Biochemist: Which surface of the target does this nanobody cover? The target is a bacterial histone acetyltransferase Rv0428c-like SH3 domain-containing protein, or possibly one domain of it.

The target sequence is: MPPRQNAVAPGDVGKRVSFQYELPNGYVGEAVGILEAWDEPANTYLVRNRDGELVRVPALGVRYGKVIGR

The starting nanobody is: QVQLVESGGGVVQTGDSLMLSCTVSGHISNIYGVGWFRQTPRKQREFVAAIEVEYHNRIYGNSVKGRFTVSRDNAKNMVYLRMNSLKPEDTAVYFCAVATRDFWDGDIIEAFDYWGQGTQVTVSS

Structure prediction before any mutation:
């Protein structure tokens, strides 16, 4: 498997980000949009996509994460 | 009473696209997500894709990642499965289902308590 690469940190709130992530049971998801918040107790990134939908990204499951715009 | 009604199945050729729809009607007090499973006669139901209701996460089975997209029309209580680049291996009865529990851990099928009757998709070589 390729190594996991996450360049996004909680301090990137407000920036446009792209995530590919894996759940604990191995299924995969993605999120692209504005990093709206970091939920520290849940260890998740909250991303608002272009349709206005909020997606939670488990930080421990991130396979690929990058800041794609400012 | 809860009803899940799938539509859009049919016979297509390898490489074709197809979109399935599911109408969810009735009251479910604990809806967590809506999704799609598929089954062939010789195998257990296989998870295909799901979308969470509150946090809109879209989750895919490994065999369909990159080819299938799940989406939801919140206003109409409809869920869609767009299937691109179809292969003979995608031939199955496709079921719409509603999850009433979190499905991030364990066997994902265990979170789903309501099921449709299924729609047949057949992909010819």
């Amino acid at each position: 498997m390729p190594p996991r690469q996450n360049a996004v940190a909680p301090g990137d709130v407000g920036k446009r980000v792209s995530f590919q992530y894996e759940l604990p049971n191995g299924y995969v998801g993605e999120a692209v949009g504005i990093l709206e918040a970091w939920d520290e107790p849940a260890n998740t990134y909250l991303v608002r996509n272009r349709d206005g939908e909020l997606v939670r990204v488990p930080a421990l499951g991130v396979r690929y994460g990058k800041v794609i715009g400012r | 009473q809860v009803q899940l009604v799938e539509s859009g199945g049919g016979v297509v050729q390898t490489g074709d696209s197809l979109m399935l729809s599911c109408t969810v009607s009735g009251h479910i007090s604990n809806i967590y997500g809506v999704g799609w499973f598929r089954q062939t006669p010789r195998k257990q139901r296989e998870f295909v894709a799901a979308i969470e209701v509150e946090y809109h996460n879209r989750i895919y089975g490994n065999s369909v990642k990159g080819r299938f997209t799940v989406s939801r029309d919140n206003a109409k209580n409809m869920v869609y499965l767009r299937m691109n680049s179809l292969k003979p291996e995608d031939t199955a009865v496709y079921f719409c289902a509603v999850a009433t529990r979190d499905f991030w851990d364990g066997d994902i099928i265990e979170a789903f308590d309501y099921w449709g009757q299924g729609t047949q998709v057949t992909v010819s070589s």

Structural biologist: It covers two stretches of strand and loop, roughly target Tyr21 to Val28 and Glu53 to Pro58, mainly with CDR2 and CDR3. Numbering is sequential along each chain, with no antibody scheme. All structures and effects here come from computational prediction, not measurement.

Biochemist: The first trial changes binder tyrosine 55 to phenylalanine and isoleucine 59 to leucine. What happens?

Structural biologist: The pair is predicted to improve binding and becomes the running best. Without the hydroxyl, Phe55 keeps target Leu54 and Arg56 and adds Leu46, plausibly suiting that nonpolar patch. Leu59 keeps target Leu23 and Tyr27 but loses Tyr21, and binder Tyr60 loses its backbone hydrogen bond to target Val28. Neither substitution can be credited alone.

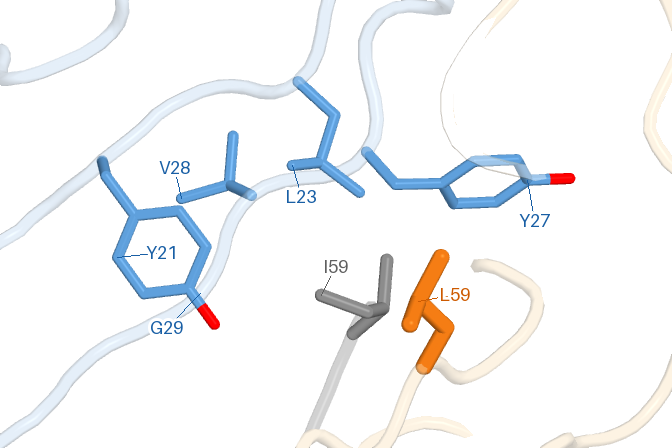
Isoleucine 59 to leucine near target Tyr21, Leu23 and Tyr27, with the old side chain gray, the new orange and target residues blue. Throughout, dashed lines are the polar contacts of just the one model drawn; the text counts only contacts that most of the models share.

Biochemist: What about asparagine 57 to glutamate, arginine 58 to lysine and aspartate 105 to isoleucine?

Structural biologist: Computed binding goes down sharply, and the nanobody has no reliable placement. Binder Asn57 normally hydrogen-bonds to target Tyr21 and the Arg56 backbone, while binder Arg58 forms a salt bridge with target Glu53. Glutamate lacks the amide's hydrogen-bond donor, which may matter.

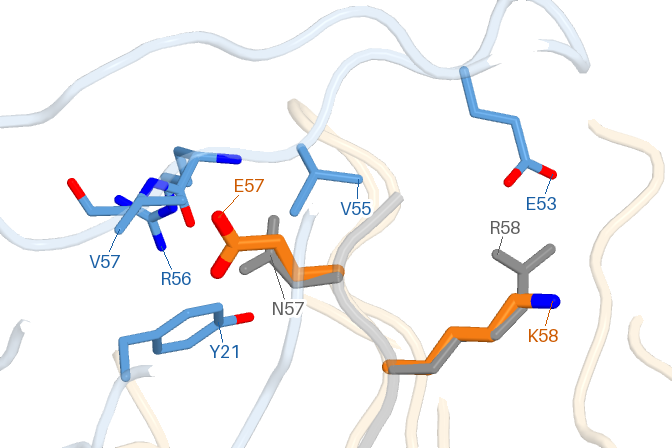
Asparagine 57 to glutamate and arginine 58 to lysine, overlaid on the earlier pose, near target Tyr21, Glu53 and Arg56.

Biochemist: And glutamate 52 to histidine, phenylalanine 103 to tyrosine and glycine 106 to leucine?

Structural biologist: They are predicted to impair binding severely, leaving the new contacts uncertain. Histidine removes the negative charge paired with target Arg56, and leucine adds bulk where glycine just brushes target Asn25.

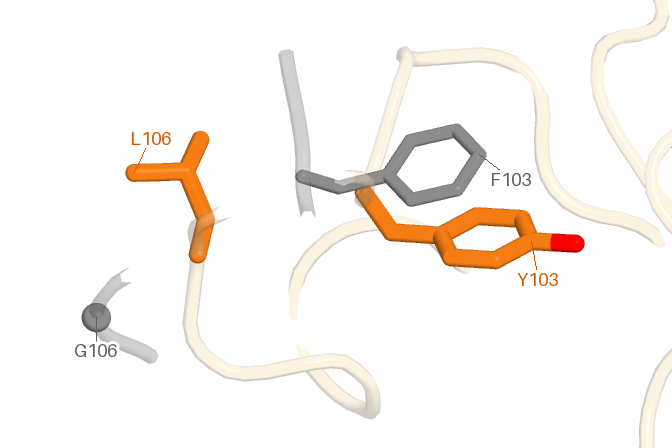
Phenylalanine 103 to tyrosine and glycine 106 to leucine, with no target residue close enough to draw.

Biochemist: How about glutamate 52 to glutamine, tryptophan 104 to leucine and glycine 106 to asparagine?

Structural biologist: Computed binding falls steeply, with no dependable pose. In the running best, Trp104 lies against target Leu23, Arg56 and Pro58 while its backbone hydrogen-bonds to Asn25. Leucine probably cannot span that surface, though the other substitutions may contribute.

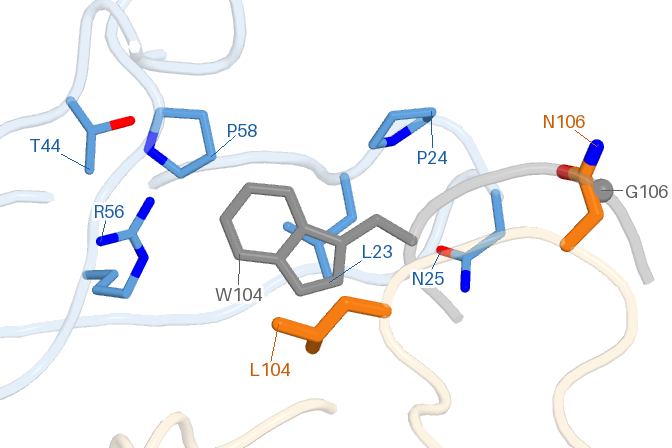
Tryptophan 104 to leucine and glycine 106 to asparagine near target Leu23, Asn25, Arg56 and Pro58.

Biochemist: What follows from phenylalanine 55 to leucine, asparagine 57 to tyrosine and arginine 58 to lysine?

Structural biologist: This set is predicted to diminish binding greatly, and the arrangement is unresolved. Tyrosine may be too large for the niche beside target Tyr21 and Val55, while leucine offers target Leu54 less surface than a ring.

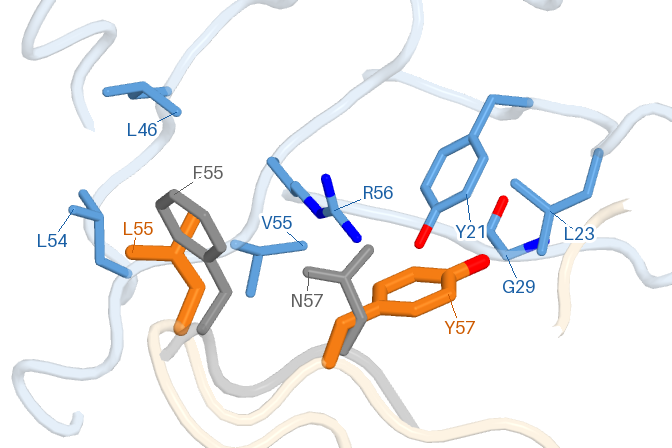
Asparagine 57 to tyrosine and phenylalanine 55 to leucine, overlaid on the earlier pose, near target Tyr21, Leu54 and Arg56.

Biochemist: And asparagine 57 to glutamate with aspartate 105 to leucine?

Structural biologist: Computed binding again goes far down, without a trustworthy pose. Binder Arg58 is intact this time and Asp105 only grazes the target, so losing the Asn57 amide is the likelier cause.

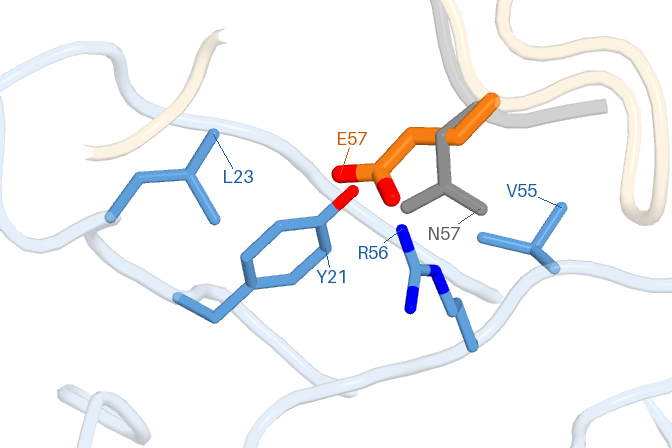
Asparagine 57 to glutamate, overlaid on the earlier pose, near target Tyr21, Val55 and Arg56.

Biochemist: What about glutamate 52 to proline and aspartate 105 to glutamate?

Structural biologist: Computed binding goes up, making this the running best. The longer Glu105 rests against target Pro24. Yet Pro52 makes no lasting contact, and the salt bridges from binder positions 52 and 102 to target Arg56 both disappear, so the contacts explain the gain poorly.

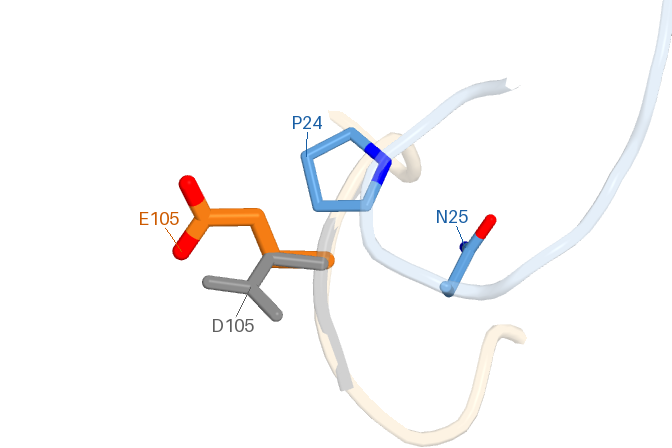
Aspartate 105 to glutamate near target Pro24 and Asn25.

Biochemist: Then proline 52 to glutamate, glutamate 54 to arginine and leucine 59 to isoleucine?

Structural biologist: Together they are predicted to boost binding, and all carry forward. Glu52 recovers its salt bridge to target Arg56, and Ile59 regains target Tyr21, perhaps through its different branching. Binder Tyr32 now hydrogen-bonds to target Arg56, and binder Tyr60 and Lys65 engage target Val28. The new Arg54 has no consistent target partner.

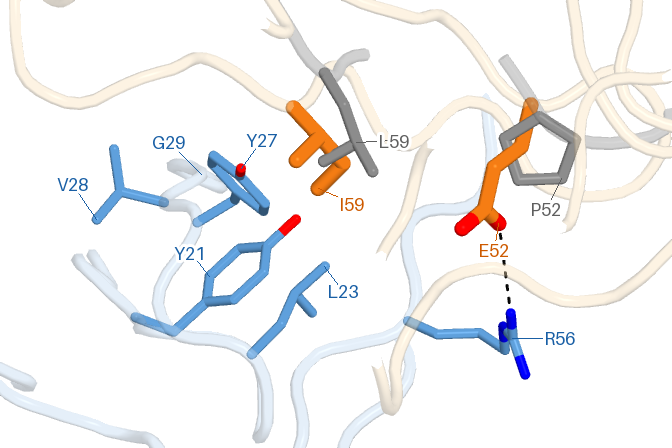
Leucine 59 to isoleucine and proline 52 to glutamate near target Tyr21, Leu23, Tyr27 and Arg56.

Biochemist: How do phenylalanine 55 to arginine, glycine 106 to serine and isoleucine 108 to valine fare?

Structural biologist: They are predicted to impair binding heavily, and no clear pose emerges. Arginine could repel target Arg56, serine could disturb glycine's backbone hydrogen bond to target Asn25, and valine has less reach toward target Tyr27.

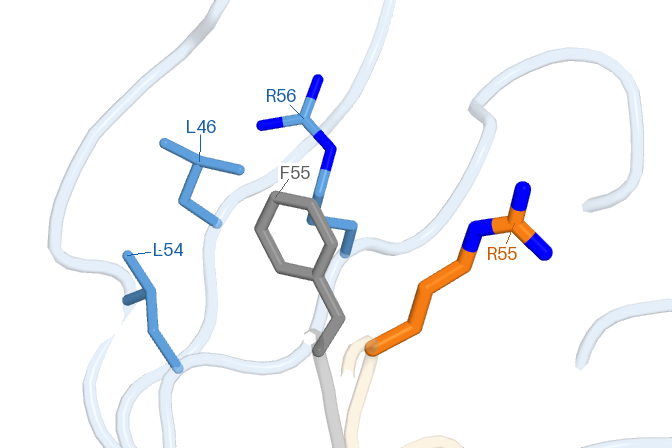
Phenylalanine 55 to arginine near target Leu46, Leu54 and Arg56.

Biochemist: And histidine 56 to tyrosine with glycine 106 to serine?

Structural biologist: Computed binding drops a long way. Tyr56 preserves histidine's contacts with target Glu53 and Leu54, but Ser106 loses the hydrogen bond to target Asn25, possibly because the loop favors glycine's flexibility. Binder Tyr32 also releases target Arg56, and binder Ile59 leaves target Tyr21.

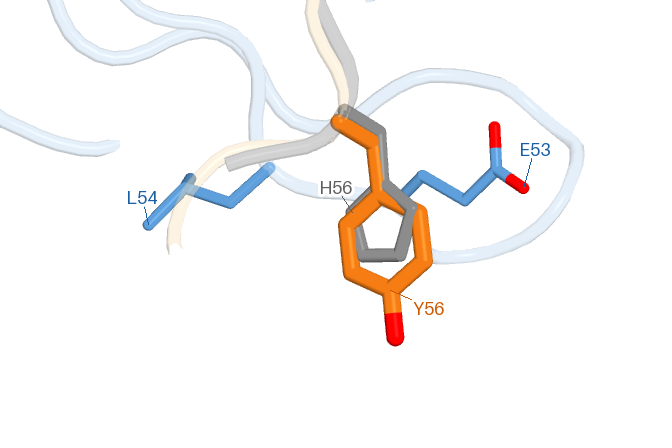
Histidine 56 to tyrosine near target Glu53 and Leu54.

Biochemist: What if histidine 56 to tyrosine comes with arginine 58 to serine?

Structural biologist: That is also predicted to diminish binding greatly. Tyr56 again keeps its contacts, but short, neutral Ser58 cannot form the salt bridge to target Glu53. Binder Ile59 loses target Tyr21, and binder Tyr60 its bond to target Val28. Since both trials contain Tyr56, it may share the blame.

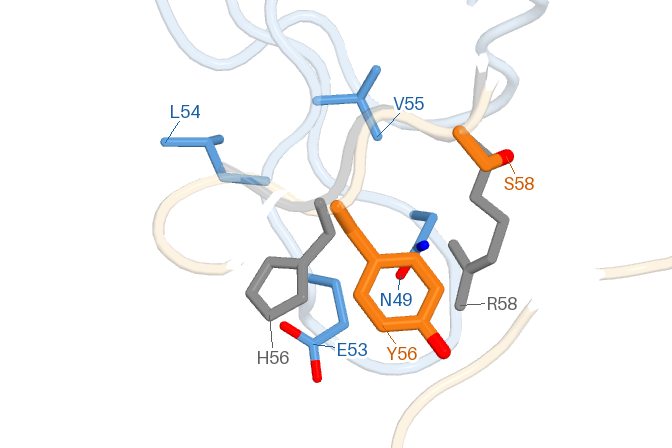
Histidine 56 to tyrosine and arginine 58 to serine near target Glu53, Leu54 and Val55.

Biochemist: What about isoleucine 59 to serine and isoleucine 108 to phenylalanine?

Structural biologist: Computed binding plunges, and the placement becomes uncertain. Both isoleucines normally touch target Tyr27, with Ile59 also covering target Tyr21 and Leu23. Serine is probably too small and polar for this patch, and phenylalanine may crowd it.

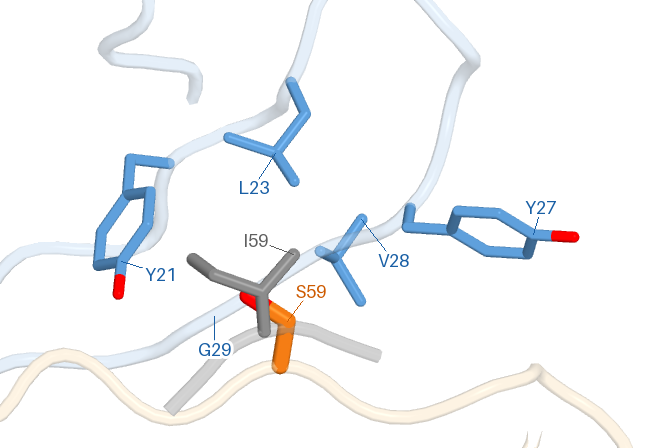
Isoleucine 59 to serine near target Tyr21, Leu23 and Tyr27.

Biochemist: And glycine 33 to alanine, valine 53 to leucine and glutamate 105 to aspartate?

Structural biologist: Computed binding is essentially unchanged, so the running best stands. Binder positions 33 and 53 have no regular target contact before or after. The shorter Asp105 only skims target Pro24, and binder Gly106 loses its bond to target Asn25 at little apparent cost.

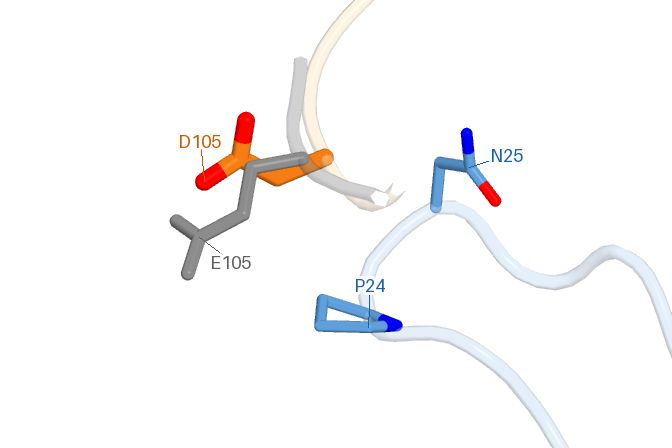
Glutamate 105 to aspartate near target Pro24 and Asn25.

Biochemist: How about glutamate 52 to tyrosine, phenylalanine 55 to leucine and glycine 106 to aspartate?

Structural biologist: The combination is predicted to impair binding severely, with no credible pose. It removes both a charge partner and a ring from around target Arg56, and aspartate may strain the binder loop beside target Asn25.

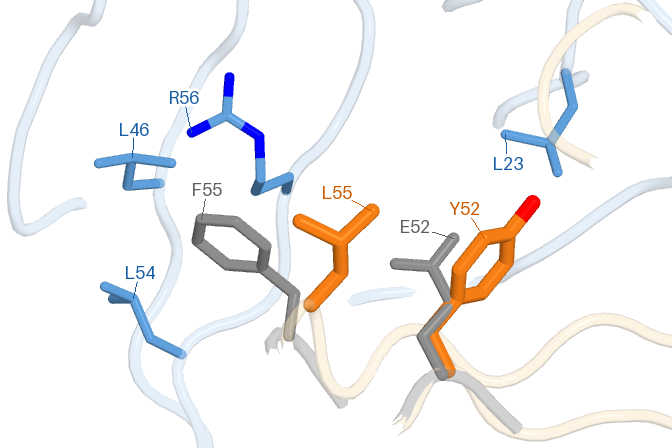
Phenylalanine 55 to leucine and glutamate 52 to tyrosine near target Leu46, Leu54 and Arg56.

Biochemist: Then asparagine 57 to leucine with glycine 106 to serine?

Structural biologist: Computed binding goes down steeply, and the new contacts cannot be trusted. Leucine resembles asparagine in size but cannot make its side-chain hydrogen bonds to target Tyr21 and Arg56. That suggests polarity matters, although Ser106 confounds the comparison.

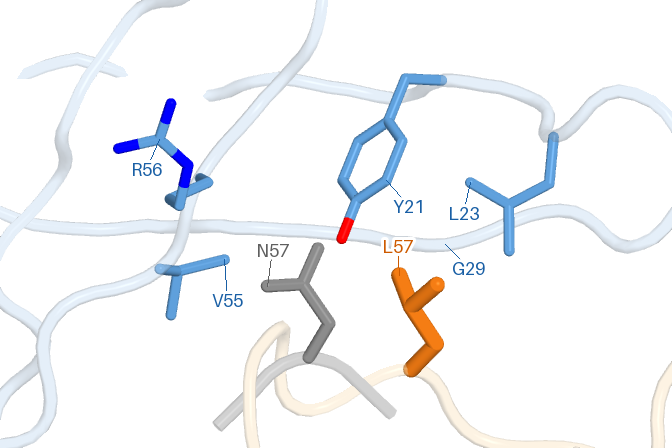
Asparagine 57 to leucine near target Tyr21, Val55 and Arg56.

Biochemist: What about tyrosine 32 to histidine, glycine 33 to alanine and glutamate 105 to aspartate?

Structural biologist: These are predicted to improve binding, giving a new running best. His32 trades a hydrogen bond to target Arg56 for a glancing touch, Ala33 makes no stable contact, and Asp105 holds target Pro24. The contacts do not explain the gain. The earlier trial with Ala33 and Asp105 also changes binder position 53, so His32 is not isolated.

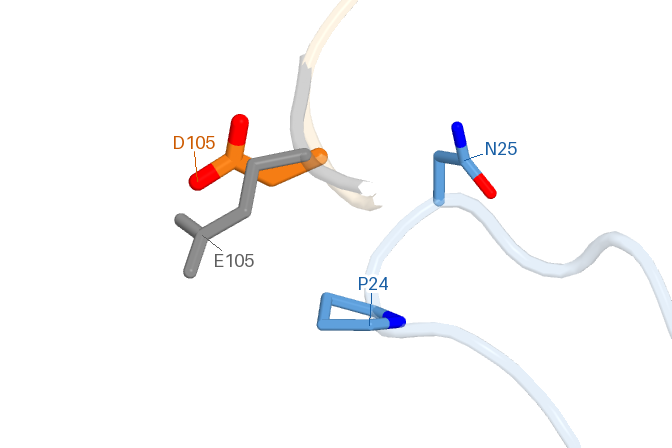
Glutamate 105 to aspartate beside target Pro24 and Asn25.

Biochemist: And phenylalanine 103 to tyrosine with glycine 106 to histidine?

Structural biologist: Computed binding falls sharply. Tyr103 keeps its backbone bond to target Asn25 and adds target Leu23, while the His106 backbone also bonds to Asn25. These added contacts leave the loss unexplained, though loop strain is possible.

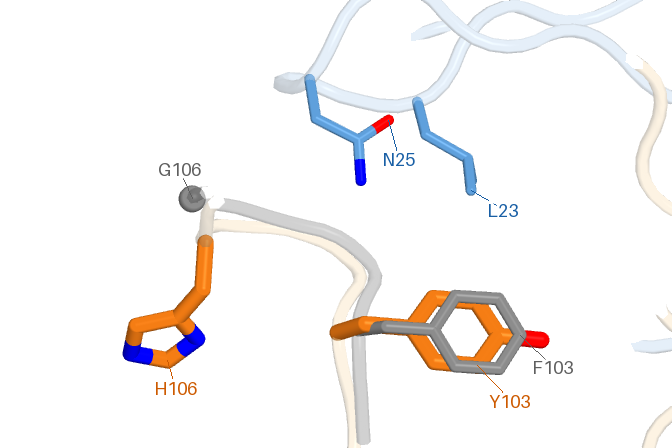
Phenylalanine 103 to tyrosine and glycine 106 to histidine near target Leu23 and Asn25.

Biochemist: How do phenylalanine 55 to tyrosine and phenylalanine 103 to arginine fare?

Structural biologist: They are predicted to diminish binding greatly, with no settled pose. Tyr55 fits against target Leu54 and Arg56 in the starting design, so suspicion leans toward Arg103. Binder Phe103 meets target Asn25 through its backbone, but its ring may support CDR3's shape.

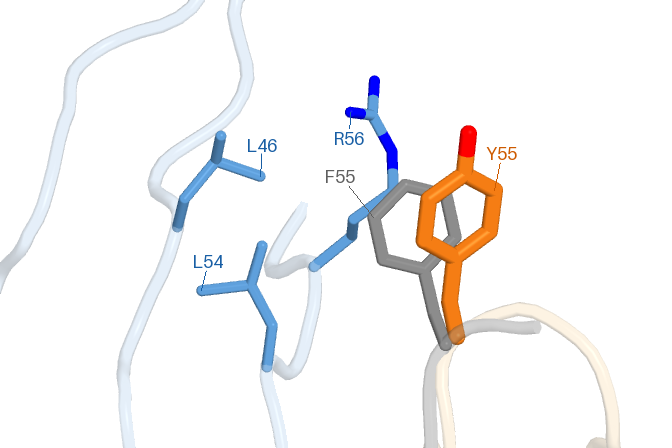
Phenylalanine 55 to tyrosine near target Leu46, Leu54 and Arg56.

Biochemist: Which design is best overall?

Structural biologist: The one carrying tyrosine 32 to histidine, glycine 33 to alanine, glutamate 54 to arginine and tyrosine 55 to phenylalanine. Its computed binding is far better than the starting design's, and its interface is confidently predicted.

Its sequence is: QVQLVESGGGVVQTGDSLMLSCTVSGHISNIHAVGWFRQTPRKQREFVAAIEVRFHNRIYGNSVKGRFTVSRDNAKNMVYLRMNSLKPEDTAVYFCAVATRDFWDGDIIEAFDYWGQGTQVTVSS

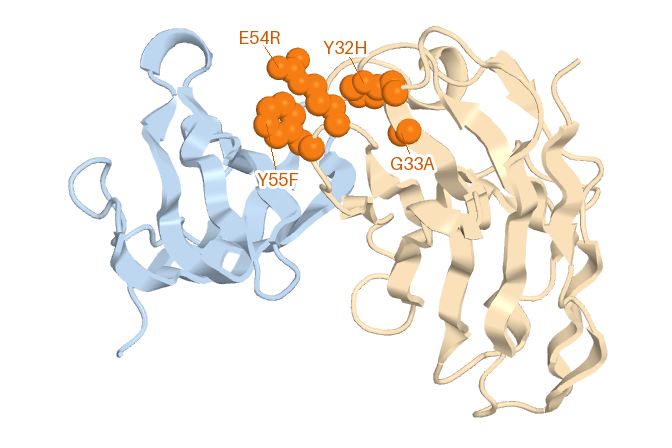
The whole final complex, with the target pale blue, the binder pale orange and side chains differing from the start as orange spheres.

Biochemist: So what does this target want from a binder?

Structural biologist: The predictions favor surrounding target Arg56 with rings at binder positions 55 and 104 and acids at 52 and 102, although one improved design lacks both salt bridges. They favor a small amide at binder 57 for target Tyr21 and the Arg56 backbone, arginine at binder 58 for target Glu53, and isoleucines at binder 59 and 108 around target Tyr27. The framework joins in, with Phe47 on target Tyr27, Tyr60 bonded to target Val28, Asn62 to target Gly26, and Lys65 paired with target Glu30.

They also favor keeping binder Phe103 and Gly106 in the loop that meets target Asn25. They disfavor replacing binder His56, Asn57, Arg58 or Gly106, removing the rings at 55, 103 or 104, and making 59 small and polar. Because every trial combines substitutions, each of these preferences remains an inference.